# A Nanobody on a Charged Patch of a Flavodoxin Family Protein

## The covered surface

The target is a flavodoxin family protein from a Clostridia bacterium; proteins of this family typically bind a flavin cofactor. The binder, a nanobody, covers a patch made of a helix face, neighbouring strands and the loops beside them. Acidic and basic side chains crowd this patch, with a few nonpolar and aromatic ones between them. Each effect on binding reported here is a computed judgement, based on how a structure prediction model scored the interface; the structures are predicted as well, and nothing was measured.

Target sequence: MKRVIAFVGSPQRYGNTAALVEEAAKGAKDAGAEVKVYYLNELDFKSCQSCLTCRQKPECGQQDDLTPIYDEIAQADAIIIGSPVYMWQVSSQVKKLFDRFYVLTDANLKPRFGIKNTLMIYSQANPNPDRHKAYFEYTAKMLASLFGLNVVDTLIASAAISPDTAKSNQCLMVQAFTAGRQLVS

Starting nanobody sequence: QVQLVESGGGLVQAGGSLRLSCAASGRTSSILTVGWFRQAPGKEREFVAAILWNIPRTYYADSVKGRFTISRDNAKNTVYLQMNSLKPEDTAVYYCAASVYASLKNTGEEWYDYWGQGTQVTVSS

Computed backbone of the complex, before any changes:
Amino acid sequence: MKRVIAFVGSPQRYGNTAALVEEAAKGAKDAGAEVKVYYLNELDFKSCQSCLTCRQKPECGQQDDLTPIYDEIAQADAIIIGSPVYMWQVSSQVKKLFDRFYVLTDANLKPRFGIKNTLMIYSQANPNPDRHKAYFEYTAKMLASLFGLNVVDTLIASAAISPDTAKSNQCLMVQAFTAGRQLVS
Amino acid sequence: QVQLVESGGGLVQAGGSLRLSCAASGRTSSILTVGWFRQAPGKEREFVAAILWNIPRTYYADSVKGRFTISRDNAKNTVYLQMNSLKPEDTAVYYCAASVYASLKNTGEEWYDYWGQGTQVTVSS
């Protein structure tokens, strides 16, 4: 049984990012995976504090809501990460998570816990799905090289100007479900 | 296949206390949230309280804040609902439910994947 861990990186619990991540998670579950879904805005954790503990041992020096989740990431076969595009990048919540992923990189700048197929989900107000393409591609490259998060698909919800935009788009919801199924297939 | 079994229900006088238990068994590794719901006669089932399985966070319906405490014992795969200062309005069948979503603000039934059979709590005046 494959294990999937999903992160919702939006402060809006019932918004577009959450809806798409939840739909992808349903797709993975439909394909037989064990799925866990976390909401970053409901977790209490600080950004990386540059303590460098993770350079000496395979654990973060901070003990907080991420502590039990690191073990789950290490054991996961696949990862789903969803974020709105805020200020041209992932949300600050997802950026905090990425900074805390330094623990996933060993002393030789190689992934500590192997390769994990990763689905990235972005929601953006801009109607052009290529508006942030260079950023999405660079992020995928760096997630793979440093953390072992091999981005196999990126789903973009464009023109997401209301909380209901994704839910009202049947094609997009089917794409999210299908991407989740394919992630563990 | 997750099984949830509630226990600890019964008859109690107003102002009294009861502790409900919810024992989880089977494939519990994916459970992230355990919640309690209740259903009074002739009413819809309503949210009472929830706790995250791996992270010490809780959430309570306004009607029970300050009187009810949800807690967990990871060694026993059991969640408890301590109910103090009970009122006749607390009379209901209490249901334990479990979710793969780690959000305490999901107070609707549709977010819960597994359900127990319920235990009766009756508060006499």

Residues are numbered sequentially along each chain, so the nanobody numbers follow no antibody scheme. On the target, Glu22 and Lys29 lie on the helix, Glu34 to Tyr39 on a strand, and Arg13, Tyr14, Asp44 and Asp65 in loops. In the starting model, the binder's CDR1 lay near Glu34 and Lys36, its CDR2 near Asp44 and Asp65, and its CDR3 ran along Val37 and reached Arg13 and Glu42.

## CDR1 beside Glu34 and Lys36

The first mutant carried S29G. Ser29 of the binder, in CDR1, hydrogen-bonded to target Glu34, and its backbone bonded to Lys36. With this change, engagement with the target was predicted to be preserved, and the starting design remained the best design so far. Gly29 kept the backbone bond to Lys36 but lost the one to Glu34, while the binder's Arg27 moved against Met1. The Glu34 bond perhaps contributed little.

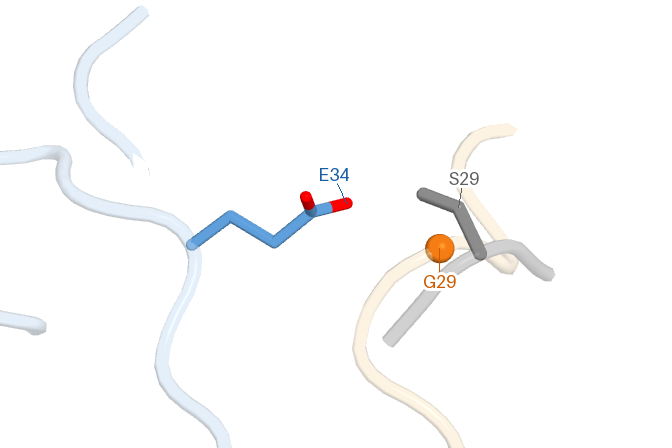
Close-up of S29G, with the old side chain in gray, the new residue in orange and target Glu34 in blue. These views use one predicted model apiece and draw its polar contacts as dashes; a bond that most other predictions lack is treated as absent in the text.

The next mutant, N54D/I55L/V100I/S103K, spanned CDR2 and CDR3. Asn54 bonded to Glu72, Ile55 packed against Tyr38 and Asp65, Val100 paired backbone to backbone with Val37, and Ser103 touched Arg13, Tyr39 and Glu42. Model output for this set indicated impaired binding, and none of it was kept. No reliable placement emerged for the new side chains. Like charges may have contributed, with Asp54 near Glu72 and Lys103 near Arg13, but the changes cannot be separated.

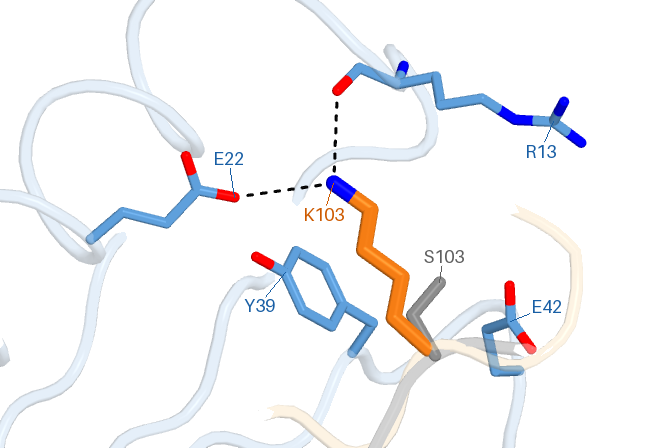
Close-up of S103K, with target residues Arg13, Glu22, Tyr39 and Glu42.

L32D/R57K/Y101E touched all three loops. Leu32 packed on Lys36 and Tyr38, Arg57 formed salt bridges with Asp44 and Asp65, and Tyr101 lay against Glu22 and Val37. Relative to the best design so far, this mutant was predicted to be a poorer binder of the target, and it was set aside. The model gave no dependable position for any of the three. Acids at 32 and 101 gave up nonpolar and aromatic surface, a plausible cause, though no single change can be blamed.

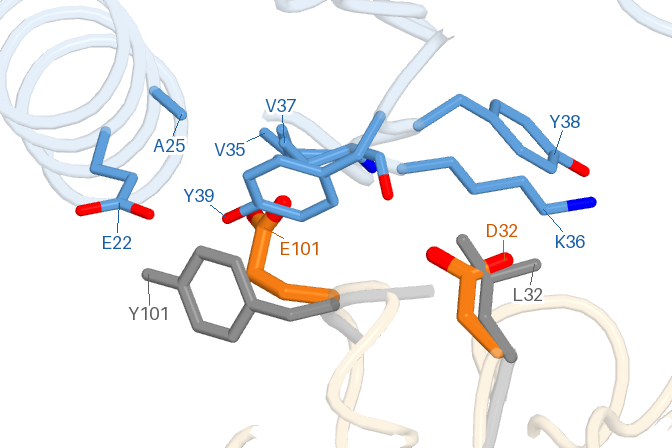
Close-up of L32D and Y101E, laid onto the earlier design's pose, with target residues Glu22, Lys36, Val37 and Tyr38 among those drawn.

S30Y returned to CDR1 alone. Ser30 sat against Glu34 and bonded to it through its backbone. With Tyr30 in place, engagement with the target was predicted to be impaired, and the serine stayed. The tyrosine could not be placed with confidence; its bulk may simply have suited this spot poorly.

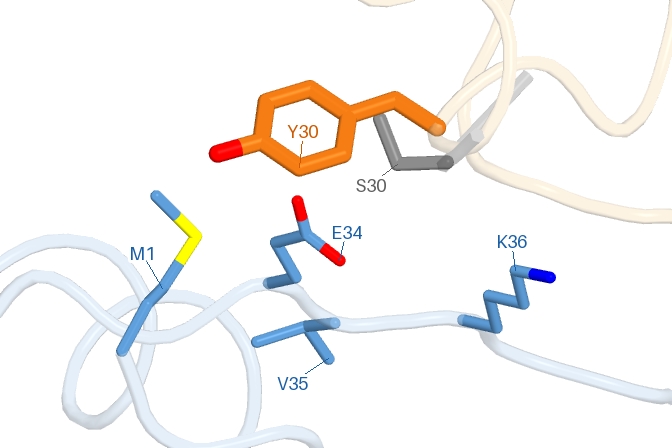
Close-up of S30Y, with target residues Met1, Glu34, Val35 and Lys36.

## Position 57 between two aspartates

R57T replaced the CDR2 arginine that bridged Asp44 and Asp65. Model output for this mutant pointed to impaired binding, so Arg57 was retained. The placement of Thr57 was uncertain. Threonine carries no charge and cannot form a salt bridge with either aspartate, which probably explains the loss.

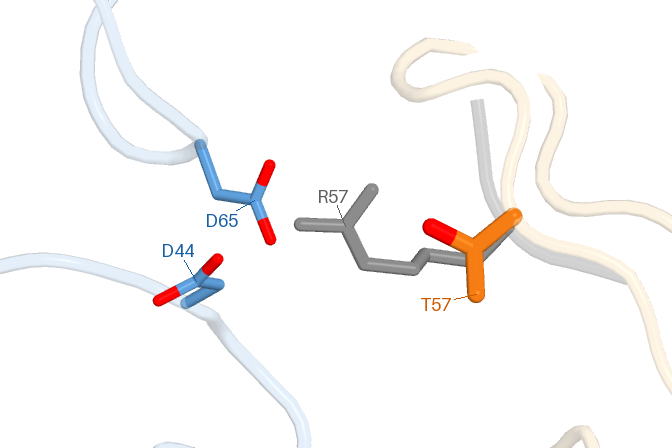
Close-up of R57T, laid onto the earlier design's pose, with target residues Asp44 and Asp65.

R57K altered the same residue, with the same two salt bridges at stake. Relative to the best design so far, it was predicted to make the binder a better binder of the target, and Lys57 was carried forward. Lysine bridged Asp44 and Asp65 just as arginine had, so the listed contacts do not explain the gain.

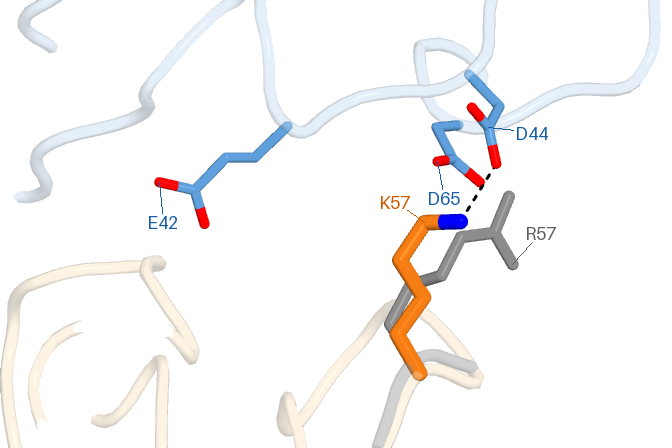
Close-up of R57K, with target residues Glu42, Asp44 and Asp65.

## CDR3 between Lys29 and Val37

V100S changed a CDR3 residue whose backbone paired with that of Val37. Engagement with the target was predicted to be enhanced, and Ser100 joined Lys57 in the best design so far. The backbone pairing survived, and both Ser100 and Tyr101 now hydrogen-bonded to Lys29, while Asn54 lost its bond to Glu72. A polar side chain probably suits the charged lysine better than valine does.

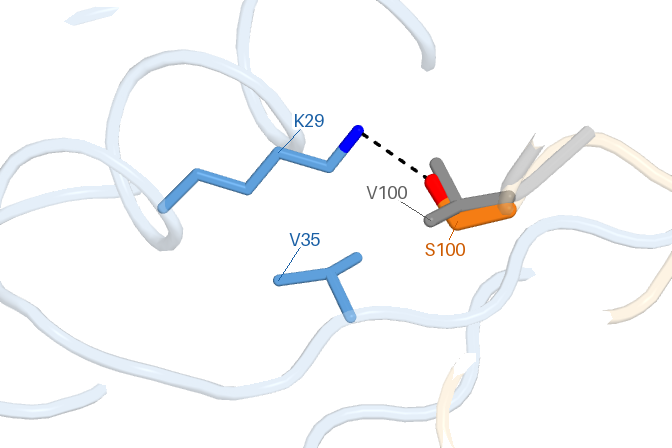
Close-up of V100S, with target residues Lys29 and Val35.

S30E/L32M/Y101E/S103N followed. Ser30 still touched Glu34, Leu32 packed on Lys36 and Tyr38, Tyr101 contacted Glu22, Lys29, Val37 and Tyr39, and Ser103 engaged Arg13, Tyr39 and Glu42. Model output for this mutant indicated severely impaired binding, and the set was dropped. None of the four new side chains had a trustworthy placement. Glu30 near Glu34 and Glu101 near Glu22 would set like charges together, a possible cause within an unseparated group.

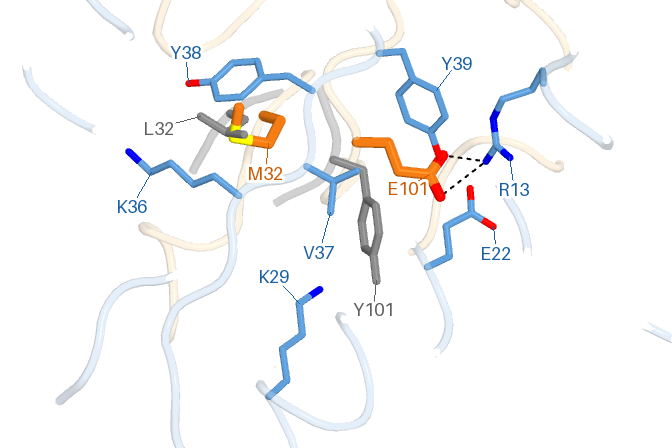
Close-up of Y101E and L32M, with target residues Glu22, Lys29, Lys36 and Val37 among those drawn.

## CDR2 beside Asp65

K57R restored the original arginine at a position where lysine bridged Asp44 and Asp65. Relative to the best design so far, it was predicted to make a poorer binder of the target, so Lys57 stayed. Arg57 formed the same salt bridges. The preference for lysine thus appeared in both directions, without a visible cause in the contacts.

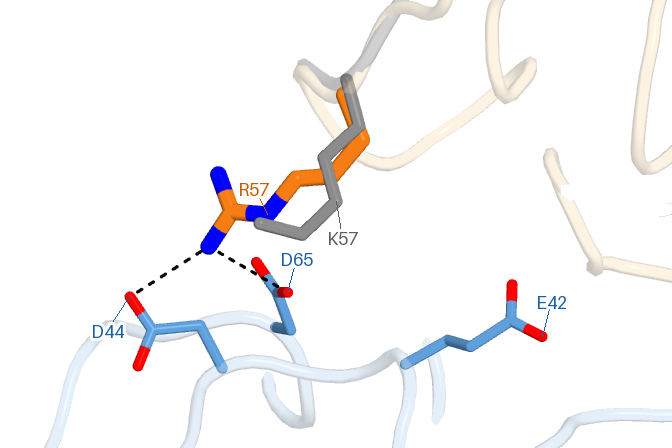
Close-up of K57R, with target residues Glu42, Asp44 and Asp65.

I55R placed a long, positively charged side chain where Ile55 packed on Asp65. Engagement with the target was predicted to be strongly impaired, and isoleucine was retained. The model found no firm position for Arg55. Its charge should in principle suit Asp65, so the contacts leave this result unexplained.

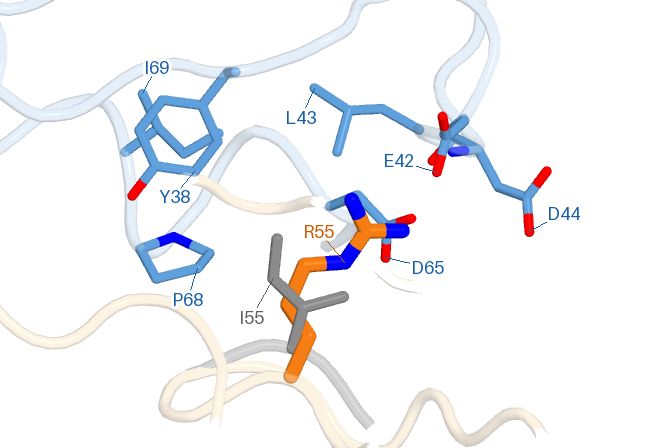
Close-up of I55R, laid onto the earlier design's pose, with target residues Glu42, Asp44 and Asp65 among those drawn.

## The Lys29 and Val37 contacts revisited

L32A/I55G/S100D/Y101R changed four contact residues. Leu32 covered Lys36 and Tyr38, Ile55 lay on Asp65, Ser100 bonded to Lys29 and paired with Val37, and Tyr101 touched Glu22, Lys29, Val37 and Tyr39. Model output for this mutant indicated greatly impaired binding, and it was not kept. Asp100 did form a salt bridge with Lys29, and Arg101 one with Glu22. But Ala32 made only slight contact with Lys36, Gly55 held nothing steadily, and Ser103 lost its contacts with Arg13. The lost nonpolar bulk at 32 and 55 may have outweighed the new charge pairs.

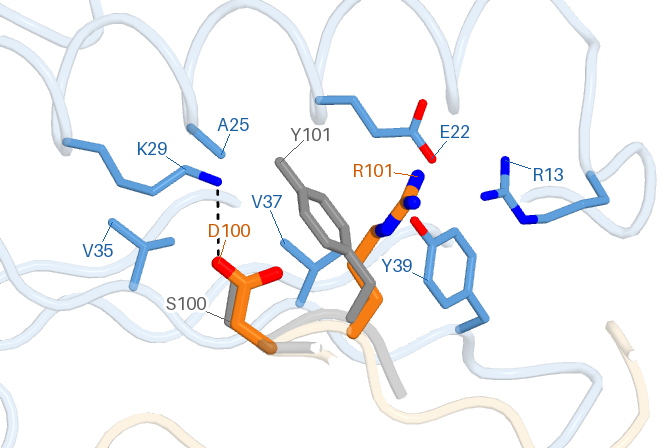
Close-up of Y101R and S100D, with target residues Glu22, Lys29, Val37 and Tyr39 among those drawn.

S29I/I55V/S100T/Y101I came next. Ser29 bonded to Glu34 and Lys36, and Ile55, Ser100 and Tyr101 held the contacts just described for the best design so far. Relative to that design, the mutant was predicted to be a far poorer binder of the target, and all four residues reverted. None of the replacements was placed convincingly. Isoleucine at 101 has neither an aromatic ring nor a polar group for Lys29, one likely handicap among several changes.

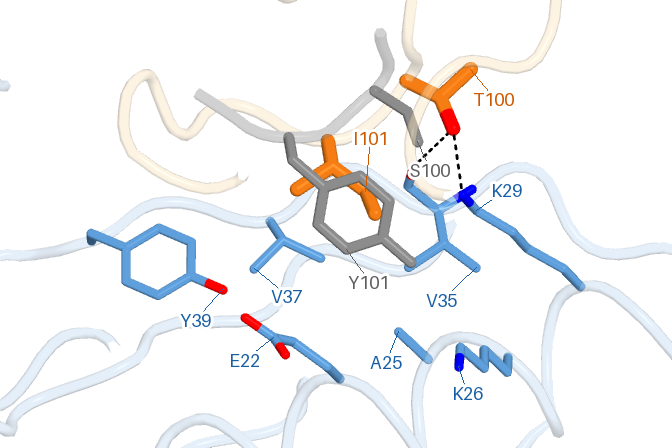
Close-up of Y101I and S100T, with target residues Glu22, Lys29, Val37 and Tyr39 among those drawn.

L32I/L52F/A102G combined changes in all three loops. Leu32 packed on Lys36 and Tyr38, Leu52 had no steady contact, and Ala102 paired backbone to backbone with Val37 while lying against Tyr38. Engagement with the target was predicted to be enhanced, and all three changes were carried forward. Ile32 also reached Val37, Phe52 brushed Leu43, and Gly102 kept the backbone pairing. Larger nonpolar coverage may have helped, but the gain cannot be assigned to any one change.

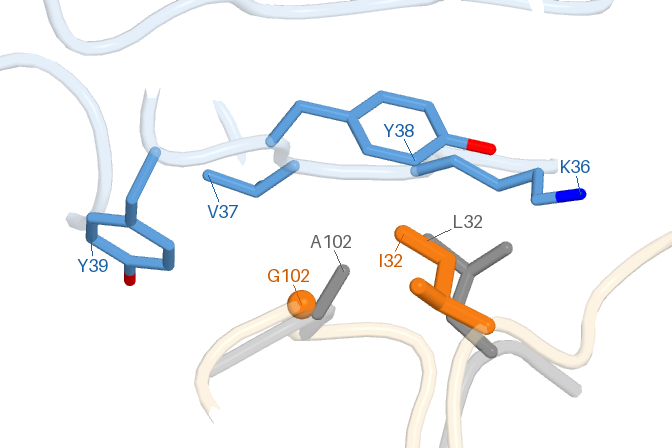
Close-up of L32I and A102G, with target residues Lys36, Val37, Tyr38 and Tyr39.

## The CDR3 tip near Tyr14

T107Y changed a CDR3 residue with no steady contact. Model output for this mutant indicated improved binding, and Tyr107 was retained. It met Tyr14 only lightly, but Trp111 now packed there too. In CDR1, Arg27 formed a salt bridge with Glu34 despite lying close to Arg3, while Ser29 and Ser30 lost their hydrogen bonds to Glu34. Added aromatic surface near Tyr14 is a reasonable explanation.

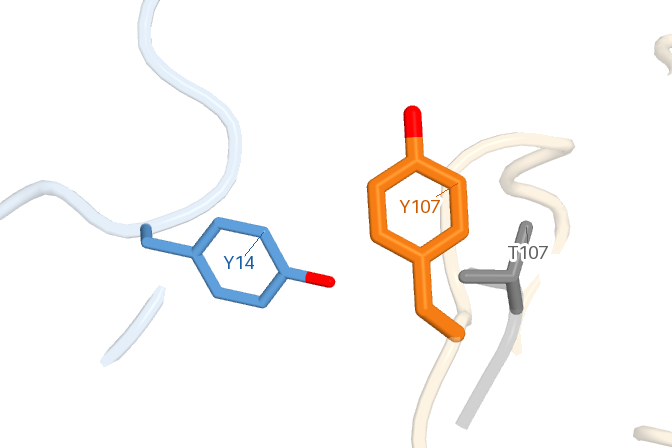
Close-up of T107Y, with target residue Tyr14.

I55L/G102R/S103T/Y107L altered four positions. Ile55 packed on Asp65, Gly102 paired with Val37, Ser103 engaged Arg13, Tyr39 and Glu42, and Tyr107 touched Tyr14. Relative to the best design so far, this mutant was predicted to be a far poorer binder of the target, and nothing was kept. No replacement had a dependable placement. A large arginine in place of glycine may have crowded the strand, though the other changes could equally matter.

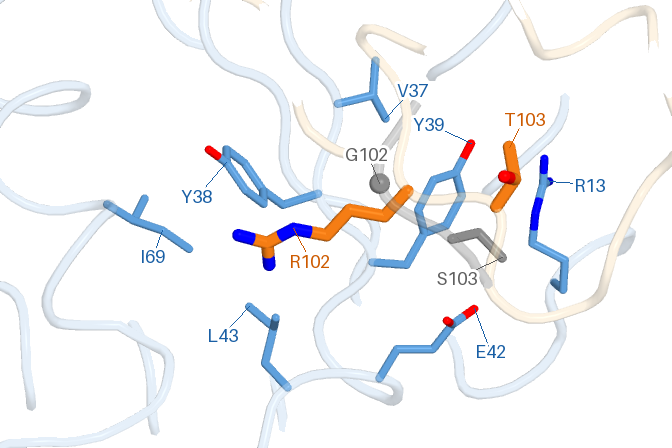
Close-up of G102R and S103T, laid onto the earlier design's pose, with target residues Arg13, Val37, Tyr39 and Glu42 among those drawn.

I32L/I55R/K105F/W111Y again spanned the three loops. Ile32 packed on Lys36, Val37 and Tyr38, Ile55 on Asp65, and Trp111 on Tyr14 and Glu22, while Lys105 bonded to Tyr14 through its backbone. Engagement with the target was predicted to be enhanced, and all four changes were adopted. Arg55 now formed a salt bridge with Asp65 and bonded to the backbone of Glu42; Phe105 packed on Glu42, and Tyr111 gained a hydrogen bond to Glu22. Leu32 gave up Val37, and Lys57 its bridge to Asp65. Opposite charge at 55 may have helped, yet the same arginine had fared badly alone in an earlier background.

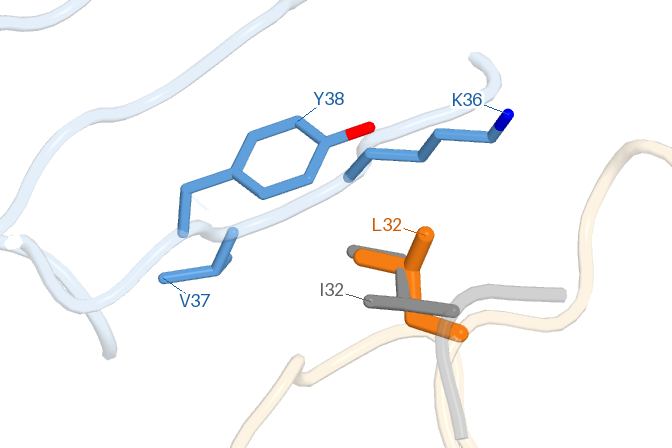
Close-up of I32L, with target residues Lys36, Val37 and Tyr38.

This last mutant was the best design overall, and it was predicted to bind far better than the starting nanobody.

Final nanobody sequence: QVQLVESGGGLVQAGGSLRLSCAASGRTSSILTVGWFRQAPGKEREFVAAIFWNRPKTYYADSVKGRFTISRDNAKNTVYLQMNSLKPEDTAVYYCAASSYGSLFNYGEEYYDYWGQGTQVTVSS

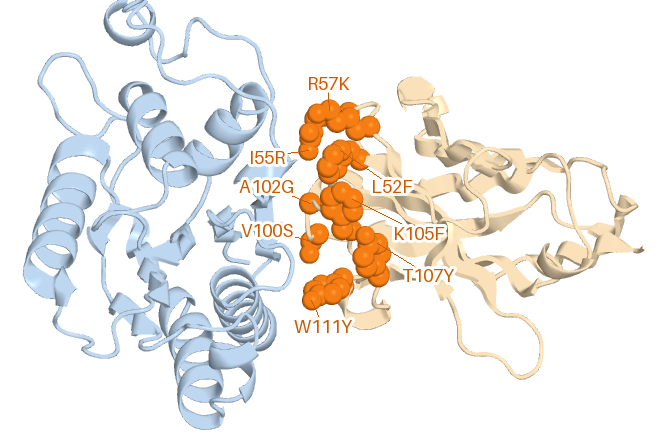
The whole final complex, with the target in pale blue, the binder in pale orange and the side chains that differ from the start as orange spheres.

## What this target wants from a binder

The predictions favor a CDR3 that pairs its backbone with Val37 and places polar or aromatic side chains around it. Ser100 was better than valine on its own, near Lys29. Tyr101 is best kept: glutamate, arginine and isoleucine there appeared only in losing mutants, though always with other changes. Gly102 and Ser103 also look worth keeping, on similarly shared evidence. At 107, tyrosine beside Tyr14 was favored over threonine in a direct test. Phe105 and Tyr111 belong to the final design, but their separate worth is unknown.

In CDR1, position 32 calls for a nonpolar side chain such as leucine or isoleucine. Position 30 is better small than filled with tyrosine, while 29 tolerated glycine.

In CDR2, position 57 favored a positive charge, with lysine ahead of arginine, although Lys57 has no listed contact in the final model. Arginine at 55 depends on its surroundings and should be tested together with its neighbours. The main things to avoid are acids facing Glu22 or Glu34, an uncharged residue at 57, and the loss of nonpolar bulk at 32.